# Mutating a minibinder against an Amycolatopsis GYD domain protein

The target is a GYD domain-containing protein from Amycolatopsis.

Target sequence: MPTYRVLVNGKFDHPDADTRARLMAGLDRHQAIGFTEDGLLTYSAHLGAFTFRVTLVGEEERDVLDEAELKVMELLDAKGYPYRDVAGKATCMDDIKIRRR

Starting binder: MDEYERAYFLIEDNVNIIADDLFYAEYGPYDYSKEQDKLWDKFRDAVEDALFKFLFEYFGVEQ

Backbone model:
């Protein structure tokens, strides 16, 4: 089965003062860049946008996109972090197709 | 992955974080307004365009 790297971008949605303080307290734990099977949530001190990076195996791109987006939404919901505009982009690591010339 | 592919994905995978940090440095704290959303999107697109333009020129990829 193909291996995908899925990059899911999104925006925080008007986090209140308590939520912004919790996000800032976690900032040091959310600086890692990379793709893991569990996924890594990354954001900056801006507290405007976040990126979630996960490695998934699946037959179809749509399925891995849906799985990755659900994963990050469940993570954010569990922490009480409001979000919007969640959108994923998947790259099939077994058949890389990018601009060349 | 070859060198070009690695650099391509380094940009694609990280442009939002790079843009977010640069946006913060330029405009300060995010106020979550629709106006700042538009500014952020435009800023992010400009950063992405600049990074890929450099990549394509560096590797001799047709523009």
């Amino acid at each position: 089965m193909p291996t995908y790297r899925v990059l899911v971008n999104g925006k925080f949605d008007h986090p209140d003062a308590d939520t912004r303080a919790r996000l800032m307290a976690g900032l040091d734990r959310h600086q890692a860049i990379g793709f893991t099977e569990d996924g890594l949530l990354t954001y900056s001190a801006h507290l405007g946008a976040f990126t979630f990076r996960v490695t998934l195996v699946g037959e179809e791109e749509r399925d891995v996109l849906d799985e990755a987006e659900l994963k990050v939404m469940e993570l954010l919901d569990a922490k009480g972090y409001p979000y919007r505009d969640v959108a994923g982009k998947a790259t099939c690591m077994d058949d890389i197709k990018i601009r060349r010339r | 992955m070859d060198e070009y592919e690695r650099a391509y994905f380094l940009i694609e995978d990280n442009v939002n974080i790079i843009a977010d940090d640069l946006f913060y440095a330029e405009y300060g704290p995010y106020d979550y307004s629709k106006e700042q959303d538009k500014l952020w999107d435009k800023f992010r697109d400009a950063v992405e365009d600049a990074l890929f333009k450099f990549l394509f020129e560096y590797f001799g990829v047709e523009q």

All structures and binding changes described here are computed predictions, not laboratory measurements.

## Candidate 1: D2A and D20N

The starting binder receives D2A in its N-terminal loop and D20N in helix 1, and computed binding goes down. Binder D2 originally forms a salt bridge with target R100, while binder D20 hydrogen-bonds to target S44. With both negative charges removed, the binder cannot be placed reliably on the target. Losing the salt bridge is a plausible cost, but the effects of the two mutations cannot be separated. The starting design remains the current lead.

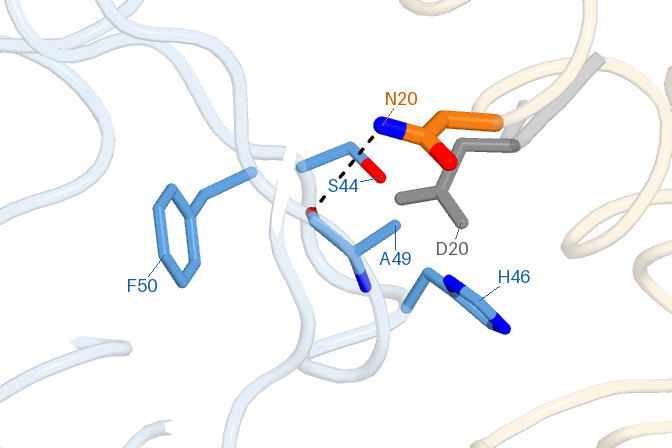
D20N beside target S44, H46, A49 and F50, with the old side chain in gray, the new one in orange and target residues in blue. Throughout, dashed lines are the polar contacts of just the one model drawn; the text goes by what most predictions agree on, which may be fewer bonds.

## Candidate 2: Y30L

With Y30L, in the loop between the binder's helices, computed binding goes up. The tyrosine rests against target H46 and G48, whereas the smaller leucine only grazes H46, L47 and G48. Elsewhere, binder D20 gains packing and a hydrogen bond with the backbone of target G48, and binder N14 loses its packing against target I33. A smaller loop residue may let helix 1 settle closer to target G48. Y30L is carried forward.

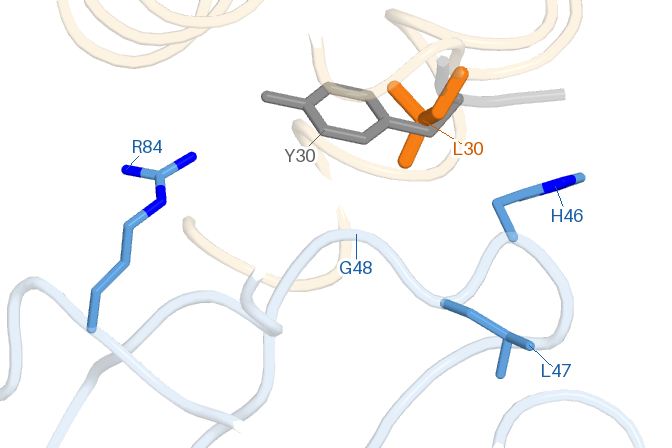
Y30L with target H46, L47, G48 and R84.

## Candidate 3: D20Y and R44K

Adding D20Y in helix 1 and R44K in helix 2 raises computed binding. The aspartate's hydrogen bonds to target S44 and the backbone of G48 and A49 give way to a tyrosine lying across S44, H46, G48 and A49. Binder position 44 only brushes target N9, whether arginine or lysine.

Binder I17 and W40 gain packing against target A49 and G48, respectively, while binder D21 loses its contacts with target H46 and binder Y32 loses a backbone hydrogen bond to target H14. Broad aromatic packing seems the likelier source of the gain, though neither mutation is tested alone. Both join the current lead.

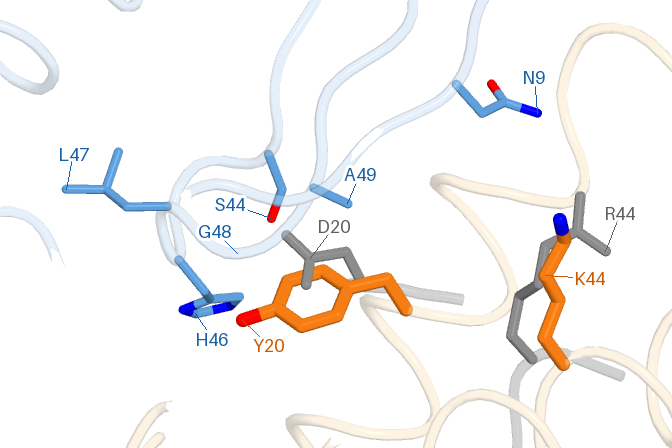
D20Y and R44K with target N9, S44 and H46 through A49.

## Candidate 4: F9L

F9L, in helix 1, leaves computed binding about the same. The phenylalanine packs against target T91, I96 and I98, while leucine makes only glancing contact with T91 and I96. The contacts do not explain why this thinner packing is tolerated. The current lead keeps F9.

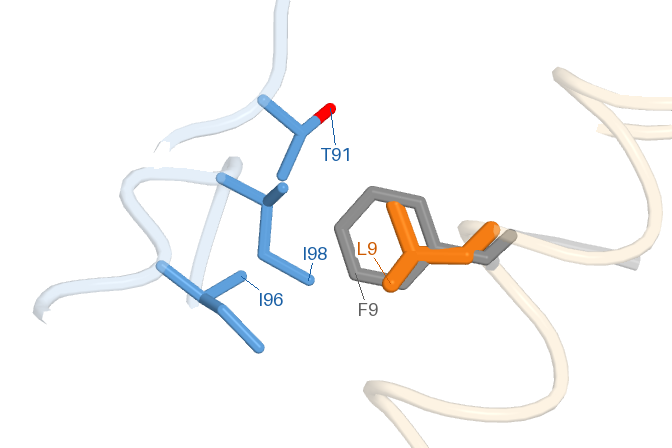
F9L facing target T91, I96 and I98.

## Candidate 5: Y20E and Y32G

When Y20E is paired with the loop mutation Y32G, computed binding falls sharply. Glutamate still lies against target H46, G48 and A49 and hydrogen-bonds to the backbone of the last two, but lacks the tyrosine's contact with S44. Glycine removes the ring that covers target H14 and P15, and probably loosens the binder's loop.

Binder N16 and I17 also lose contact with target F50, and new contacts, including a hydrogen bond from binder D21 to target H46, apparently do not compensate. Either missing ring could be responsible. Neither mutation is kept.

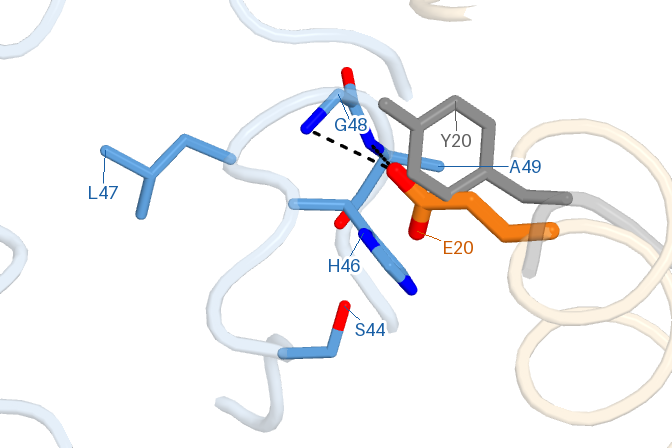
Y20E alongside target S44 and H46 through A49.

## Candidate 6: I17R

I17R, in helix 1, sends computed binding far down. Isoleucine nestles against target Y43, A49 and F50, a largely nonpolar patch, whereas arginine merely skims target I33. Neighboring contacts go too: binder N16 loses its hydrogen bond to the target F50 backbone, and binder Y20 and D21 both lose their hold on target S44. A long, charged side chain probably cannot be buried here without disturbing the helix's fit. I17 stays.

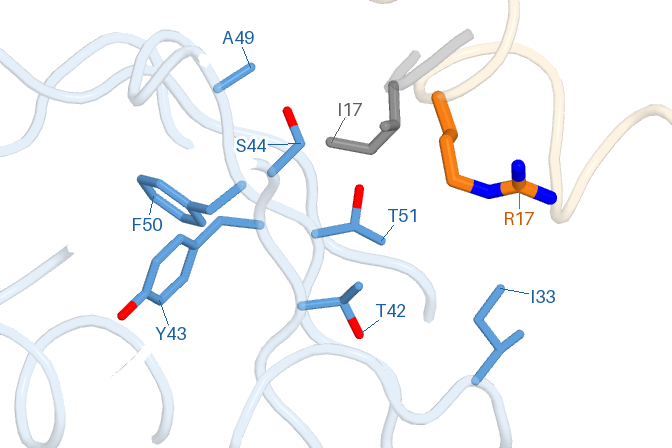
I17R among target I33, T42, Y43, S44, A49, F50 and T51.

## Candidate 7: W40Y

After W40Y in helix 2, computed binding drops steeply. Tryptophan spans target K11, G48 and A49, but tyrosine reaches only K11. Binder D37 also loses its salt bridge to target K11, and binder I17 its packing against target A49. The larger indole ring appears to bridge a stretch of surface that a single ring cannot cover. The current lead retains W40.

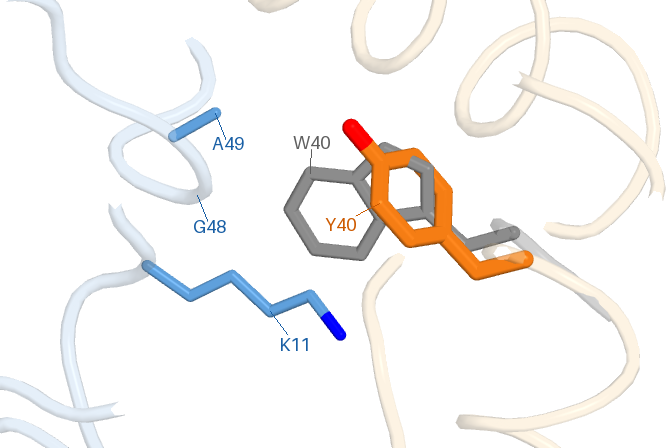
W40Y with target K11, G48 and A49.

## Candidate 8: N16G

The mutation is N16G, in helix 1, and computed binding goes down by a wide margin. Asparagine sits against target N9 and hydrogen-bonds to the backbone of target F50; glycine makes no lasting contact. Binder I17 also comes away from target A49 and F50, and binder Y20 from target S44. Both the missing polar anchor and glycine's low helix propensity may contribute. N16G is dropped.

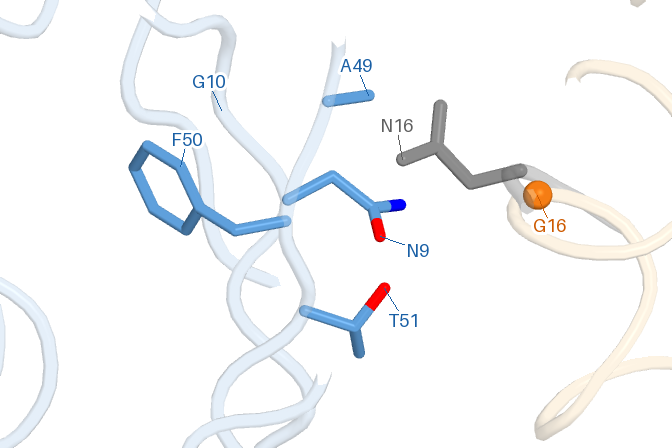
N16G near target N9, G10, A49, F50 and T51.

## Candidate 9: Y32F

Y32F removes a hydroxyl from the binder's loop and lowers computed binding. The ring's contacts shift from target H14 and P15 to target D13 and H14, and binder W40 loses its packing against target G48. The hydroxyl may help position the ring, although it has no clear hydrogen bond in the current lead. Y32 stays.

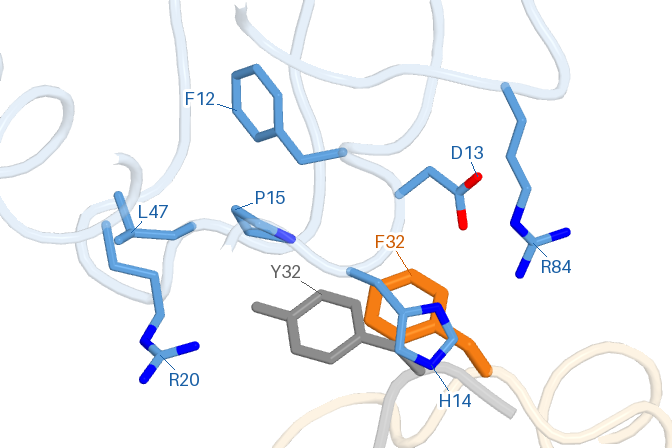
Y32F with nearby target residues, including F12, D13, H14, P15 and L47.

## Candidate 10: N14V

With N14V in helix 1, computed binding goes down sharply. Asparagine contacts target I33 and R53 only lightly in the current lead, and the valine variant has no dependable bound structure. Such light contacts do not account for so large a loss. The asparagine does hydrogen-bond to target R53 in the starting design, so polarity may matter, as may the poor fit of a β-branched residue in a helix. N14 is retained.

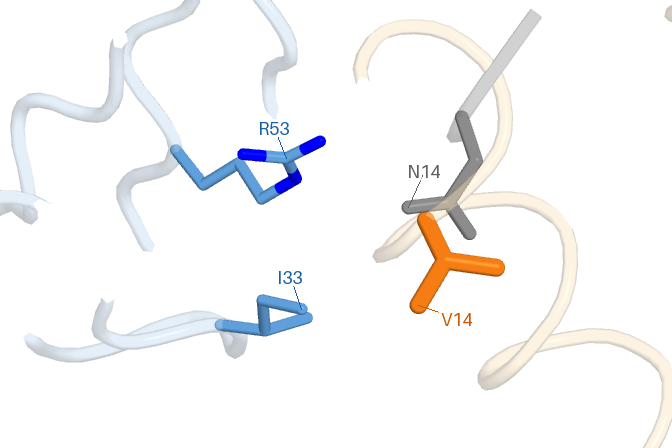
N14V beside target I33 and R53.

## Candidate 11: F9P

F9P brings a large fall in computed binding. The ring that lies against target T91, I96 and I98 is gone, and the binder's placement becomes uncertain. Since leucine is tolerated here with much less packing, the likelier cause is the backbone: proline lacks the amide hydrogen needed for helical hydrogen bonding and may distort helix 1. The current lead is unchanged.

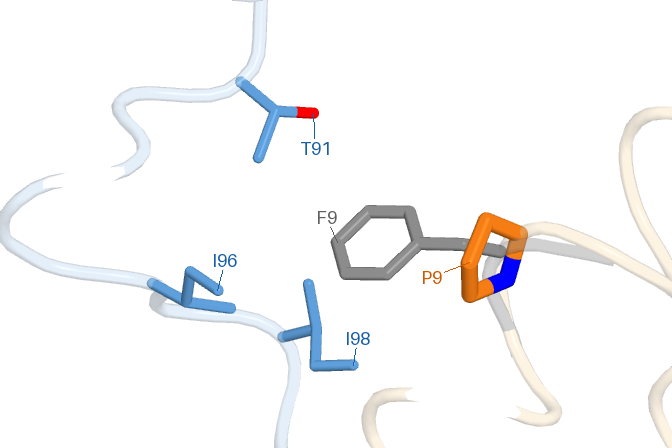
F9P overlaid on the earlier design's pose, with target T91, I96 and I98.

## Candidate 12: D21E

D21E lengthens a helix 1 side chain by one methylene, and computed binding plunges. Aspartate hydrogen-bonds to target S44, while the glutamate variant yields no trustworthy complex to inspect. Because the charge is unchanged, the result suggests that the carboxylate needs to sit at a particular distance from the helix. D21 stays.

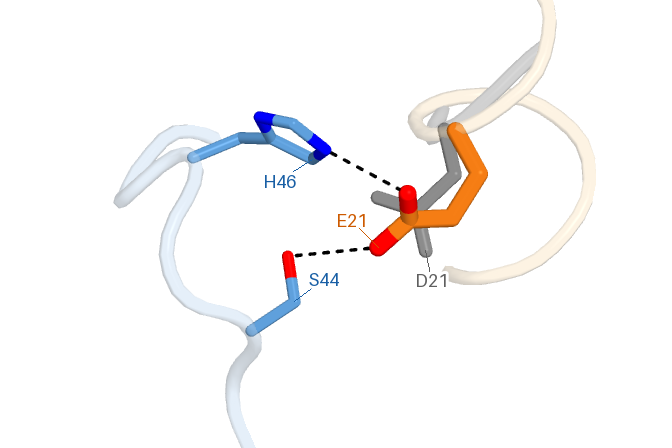
D21E next to target S44 and H46.

## Candidate 13: Y24F

Y24F, late in helix 1, takes computed binding down. Either ring packs against target H46, so the direct contact does not explain the difference. Nearby, binder D21 gains a hydrogen bond to target H46, but binder N16 loses its bond to the target F50 backbone and binder Y20 its packing against target S44. Removing the hydroxyl may shift how the helix sits. Y24 is kept.

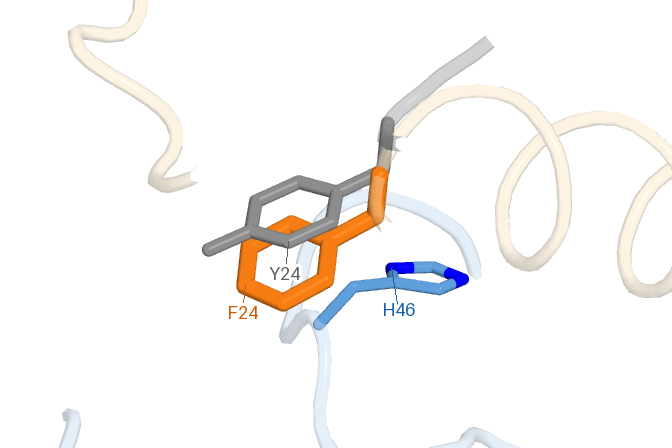
Y24F with target H46.

## Candidate 14: N16H

On introducing N16H, computed binding goes up. Histidine preserves the asparagine's packing against target N9 and its hydrogen bond to the F50 backbone, then adds packing against target A49 and a hydrogen bond to the G10 backbone. With polar nitrogens on a flat ring, it seems well suited to linking these target strands. That reading also fits the loss seen with glycine, which offers neither interaction. N16H becomes part of the current lead.

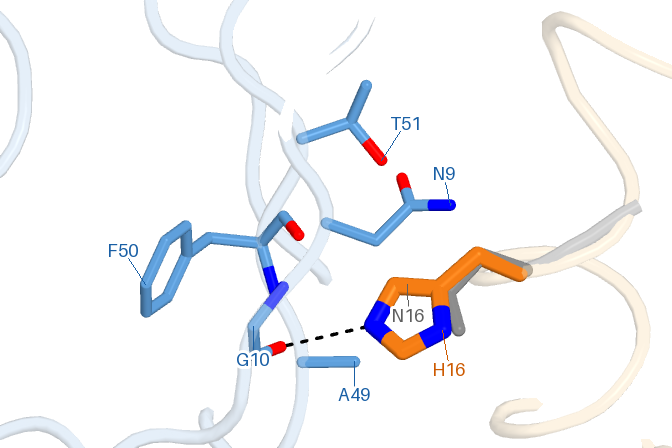
N16H among target N9, G10, A49, F50 and T51.

## Candidate 15: Y20H and D37N

Y20H and the helix 2 mutation D37N together leave computed binding essentially level. Histidine keeps the packing against target G48 and A49 but gives up the tyrosine's contacts with S44 and H46. Binder D37 forms salt bridges with target K11 and R84 while lying near the like-charged D85; asparagine instead hydrogen-bonds to K11 and D85 and packs against K11 and R84.

Binder Y32 also gains contacts with target F12, H14 and L47. Gains and losses may cancel, so neither mutation can be assumed neutral alone. Neither is carried forward.

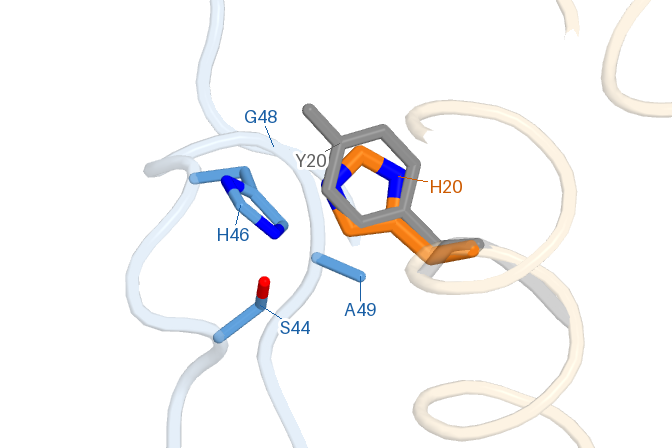
Y20H with target S44, H46, G48 and A49.

## Candidate 16: Y20T and L30S

Combining Y20T with L30S drives computed binding far down. Threonine touches target H46 and A49 but lacks the tyrosine's packing against S44 and G48 and its hydrogen bond to the H46 backbone. Binder I17 also loses contact with target Y43 and S44. Binder position 30 hardly meets the target as either leucine or serine, which points toward the lost ring as the main cost, though an effect of serine on the loop cannot be excluded. Both mutations are discarded.

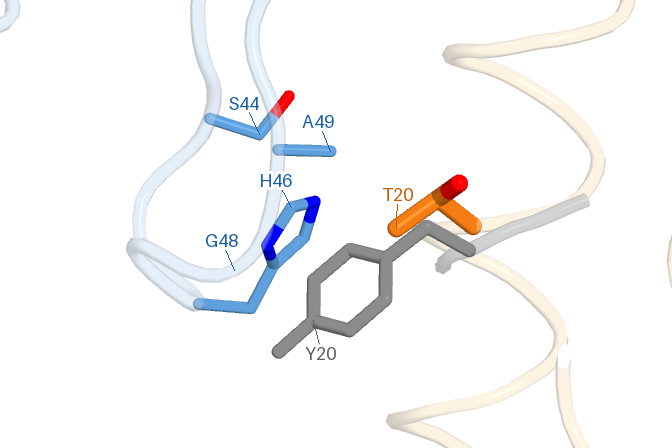
Y20T beside target S44, H46, G48 and A49.

## Candidate 17: I17V and Y32F

With I17V and Y32F together, computed binding declines steeply. Isoleucine reaches target T42, Y43, S44, A49 and F50, while valine, one carbon smaller, retains only F50. The ring at binder position 32 keeps target H14 but trades P15 for R84, and binder Y20 and W40 each lose part of their packing. Y32F alone costs less on an earlier lead, suggesting that the smaller side chain at position 17 adds to the loss. The current lead stands.

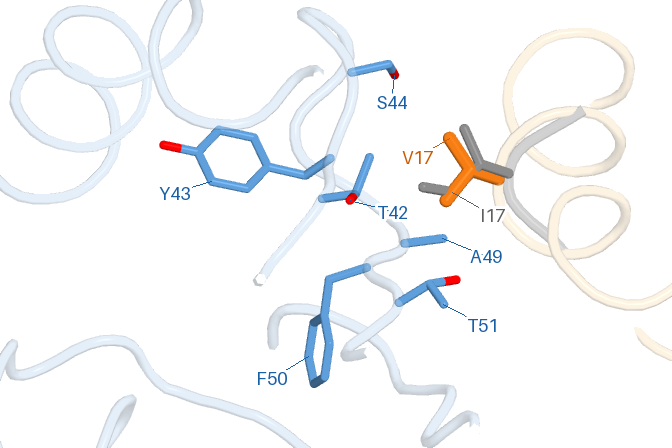
I17V with target T42, Y43, S44, A49, F50 and T51.

## Candidate 18: E5W

E5W, early in helix 1, reduces computed binding. Glutamate lies against target I98 and R100 and forms a salt bridge with the arginine; tryptophan only brushes target I96 and K97. Binder Y4 loses its contacts with target R99, and binder F9 gains target R5 but loses I98. The bulky, neutral ring probably unsettles the target's basic C-terminal tail. E5 stays.

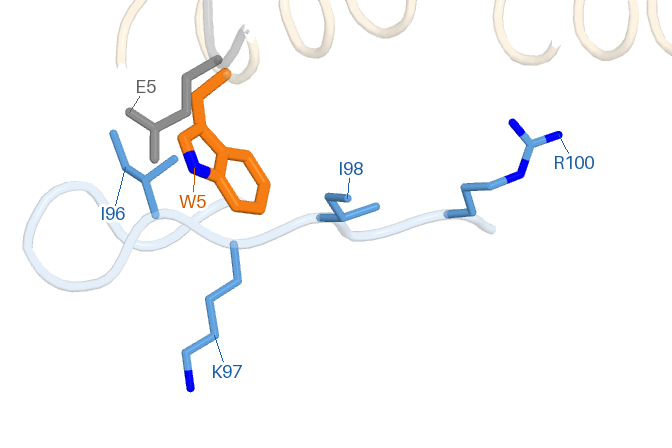
E5W near target I96, K97, I98 and R100.

## Candidate 19: F56K

For F56K, in helix 2, computed binding goes down. Phenylalanine packs against target R99, whereas lysine finds no stable partner. Binder Y4 also loses its contacts with target R99, and binder E5 its packing against target R100. An aromatic face suits an arginine side chain, and a positive charge in its place may repel the tail. F56K is not kept.

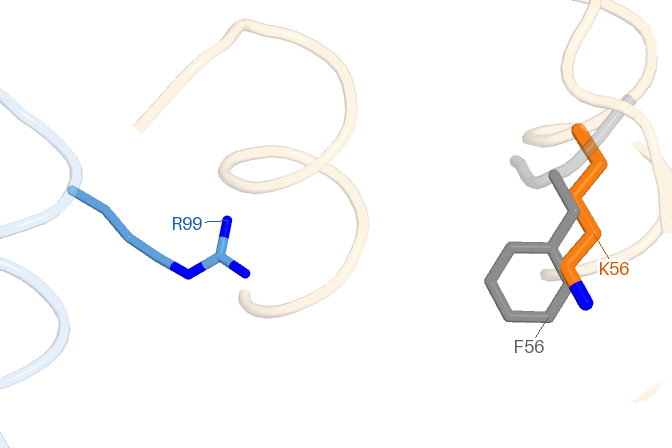
F56K with target R99.

## The resulting design

The best design overall is candidate 14, which carries N16H, D20Y, Y30L and R44K. Its computed binding is far above that of the starting binder, and its interface is predicted with confidence.

Final binder: MDEYERAYFLIEDNVHIIAYDLFYAEYGPLDYSKEQDKLWDKFKDAVEDALFKFLFEYFGVEQ

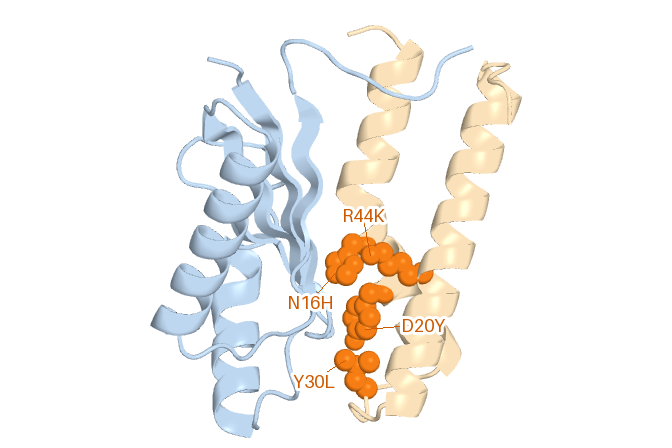
The whole final complex, with the target in pale blue, the binder in pale orange and side chains that differ from the start as orange spheres.

## What the predictions favor for this target

The predictions favor a close fit between binder helix 1 and the target segment from T42 to F50. Binder position 16 does best with histidine, which both packs and hydrogen-bonds to the target backbone, and position 17 with the nonpolar bulk of isoleucine. An aromatic ring appears preferable at position 20, although every mutation there comes paired with another. Short polar side chains suit binder positions 14 and 21, where asparagine hydrogen-bonds to target R53 and aspartate to target S44.

Around this center, the favored aromatics are binder W40 across target K11, G48 and A49, binder Y24 against target H46, and binder Y32 against target H14 and P15. Leucine is preferred to tyrosine at binder position 30, despite making less contact.

The target's basic tail is predicted to favor acidic and aromatic partners, with binder E5 and possibly D2 serving target R100, and binder F56 serving target R99. Binder position 9 accepts phenylalanine or leucine.

The predictions argue against proline at binder position 9, valine at 14, glycine at 16, tryptophan at 5 and positive charge at 17 or 56. They also caution against assuming that similar side chains are interchangeable: Y24F and Y32F each lower computed binding, and D21E and W40Y lower it greatly.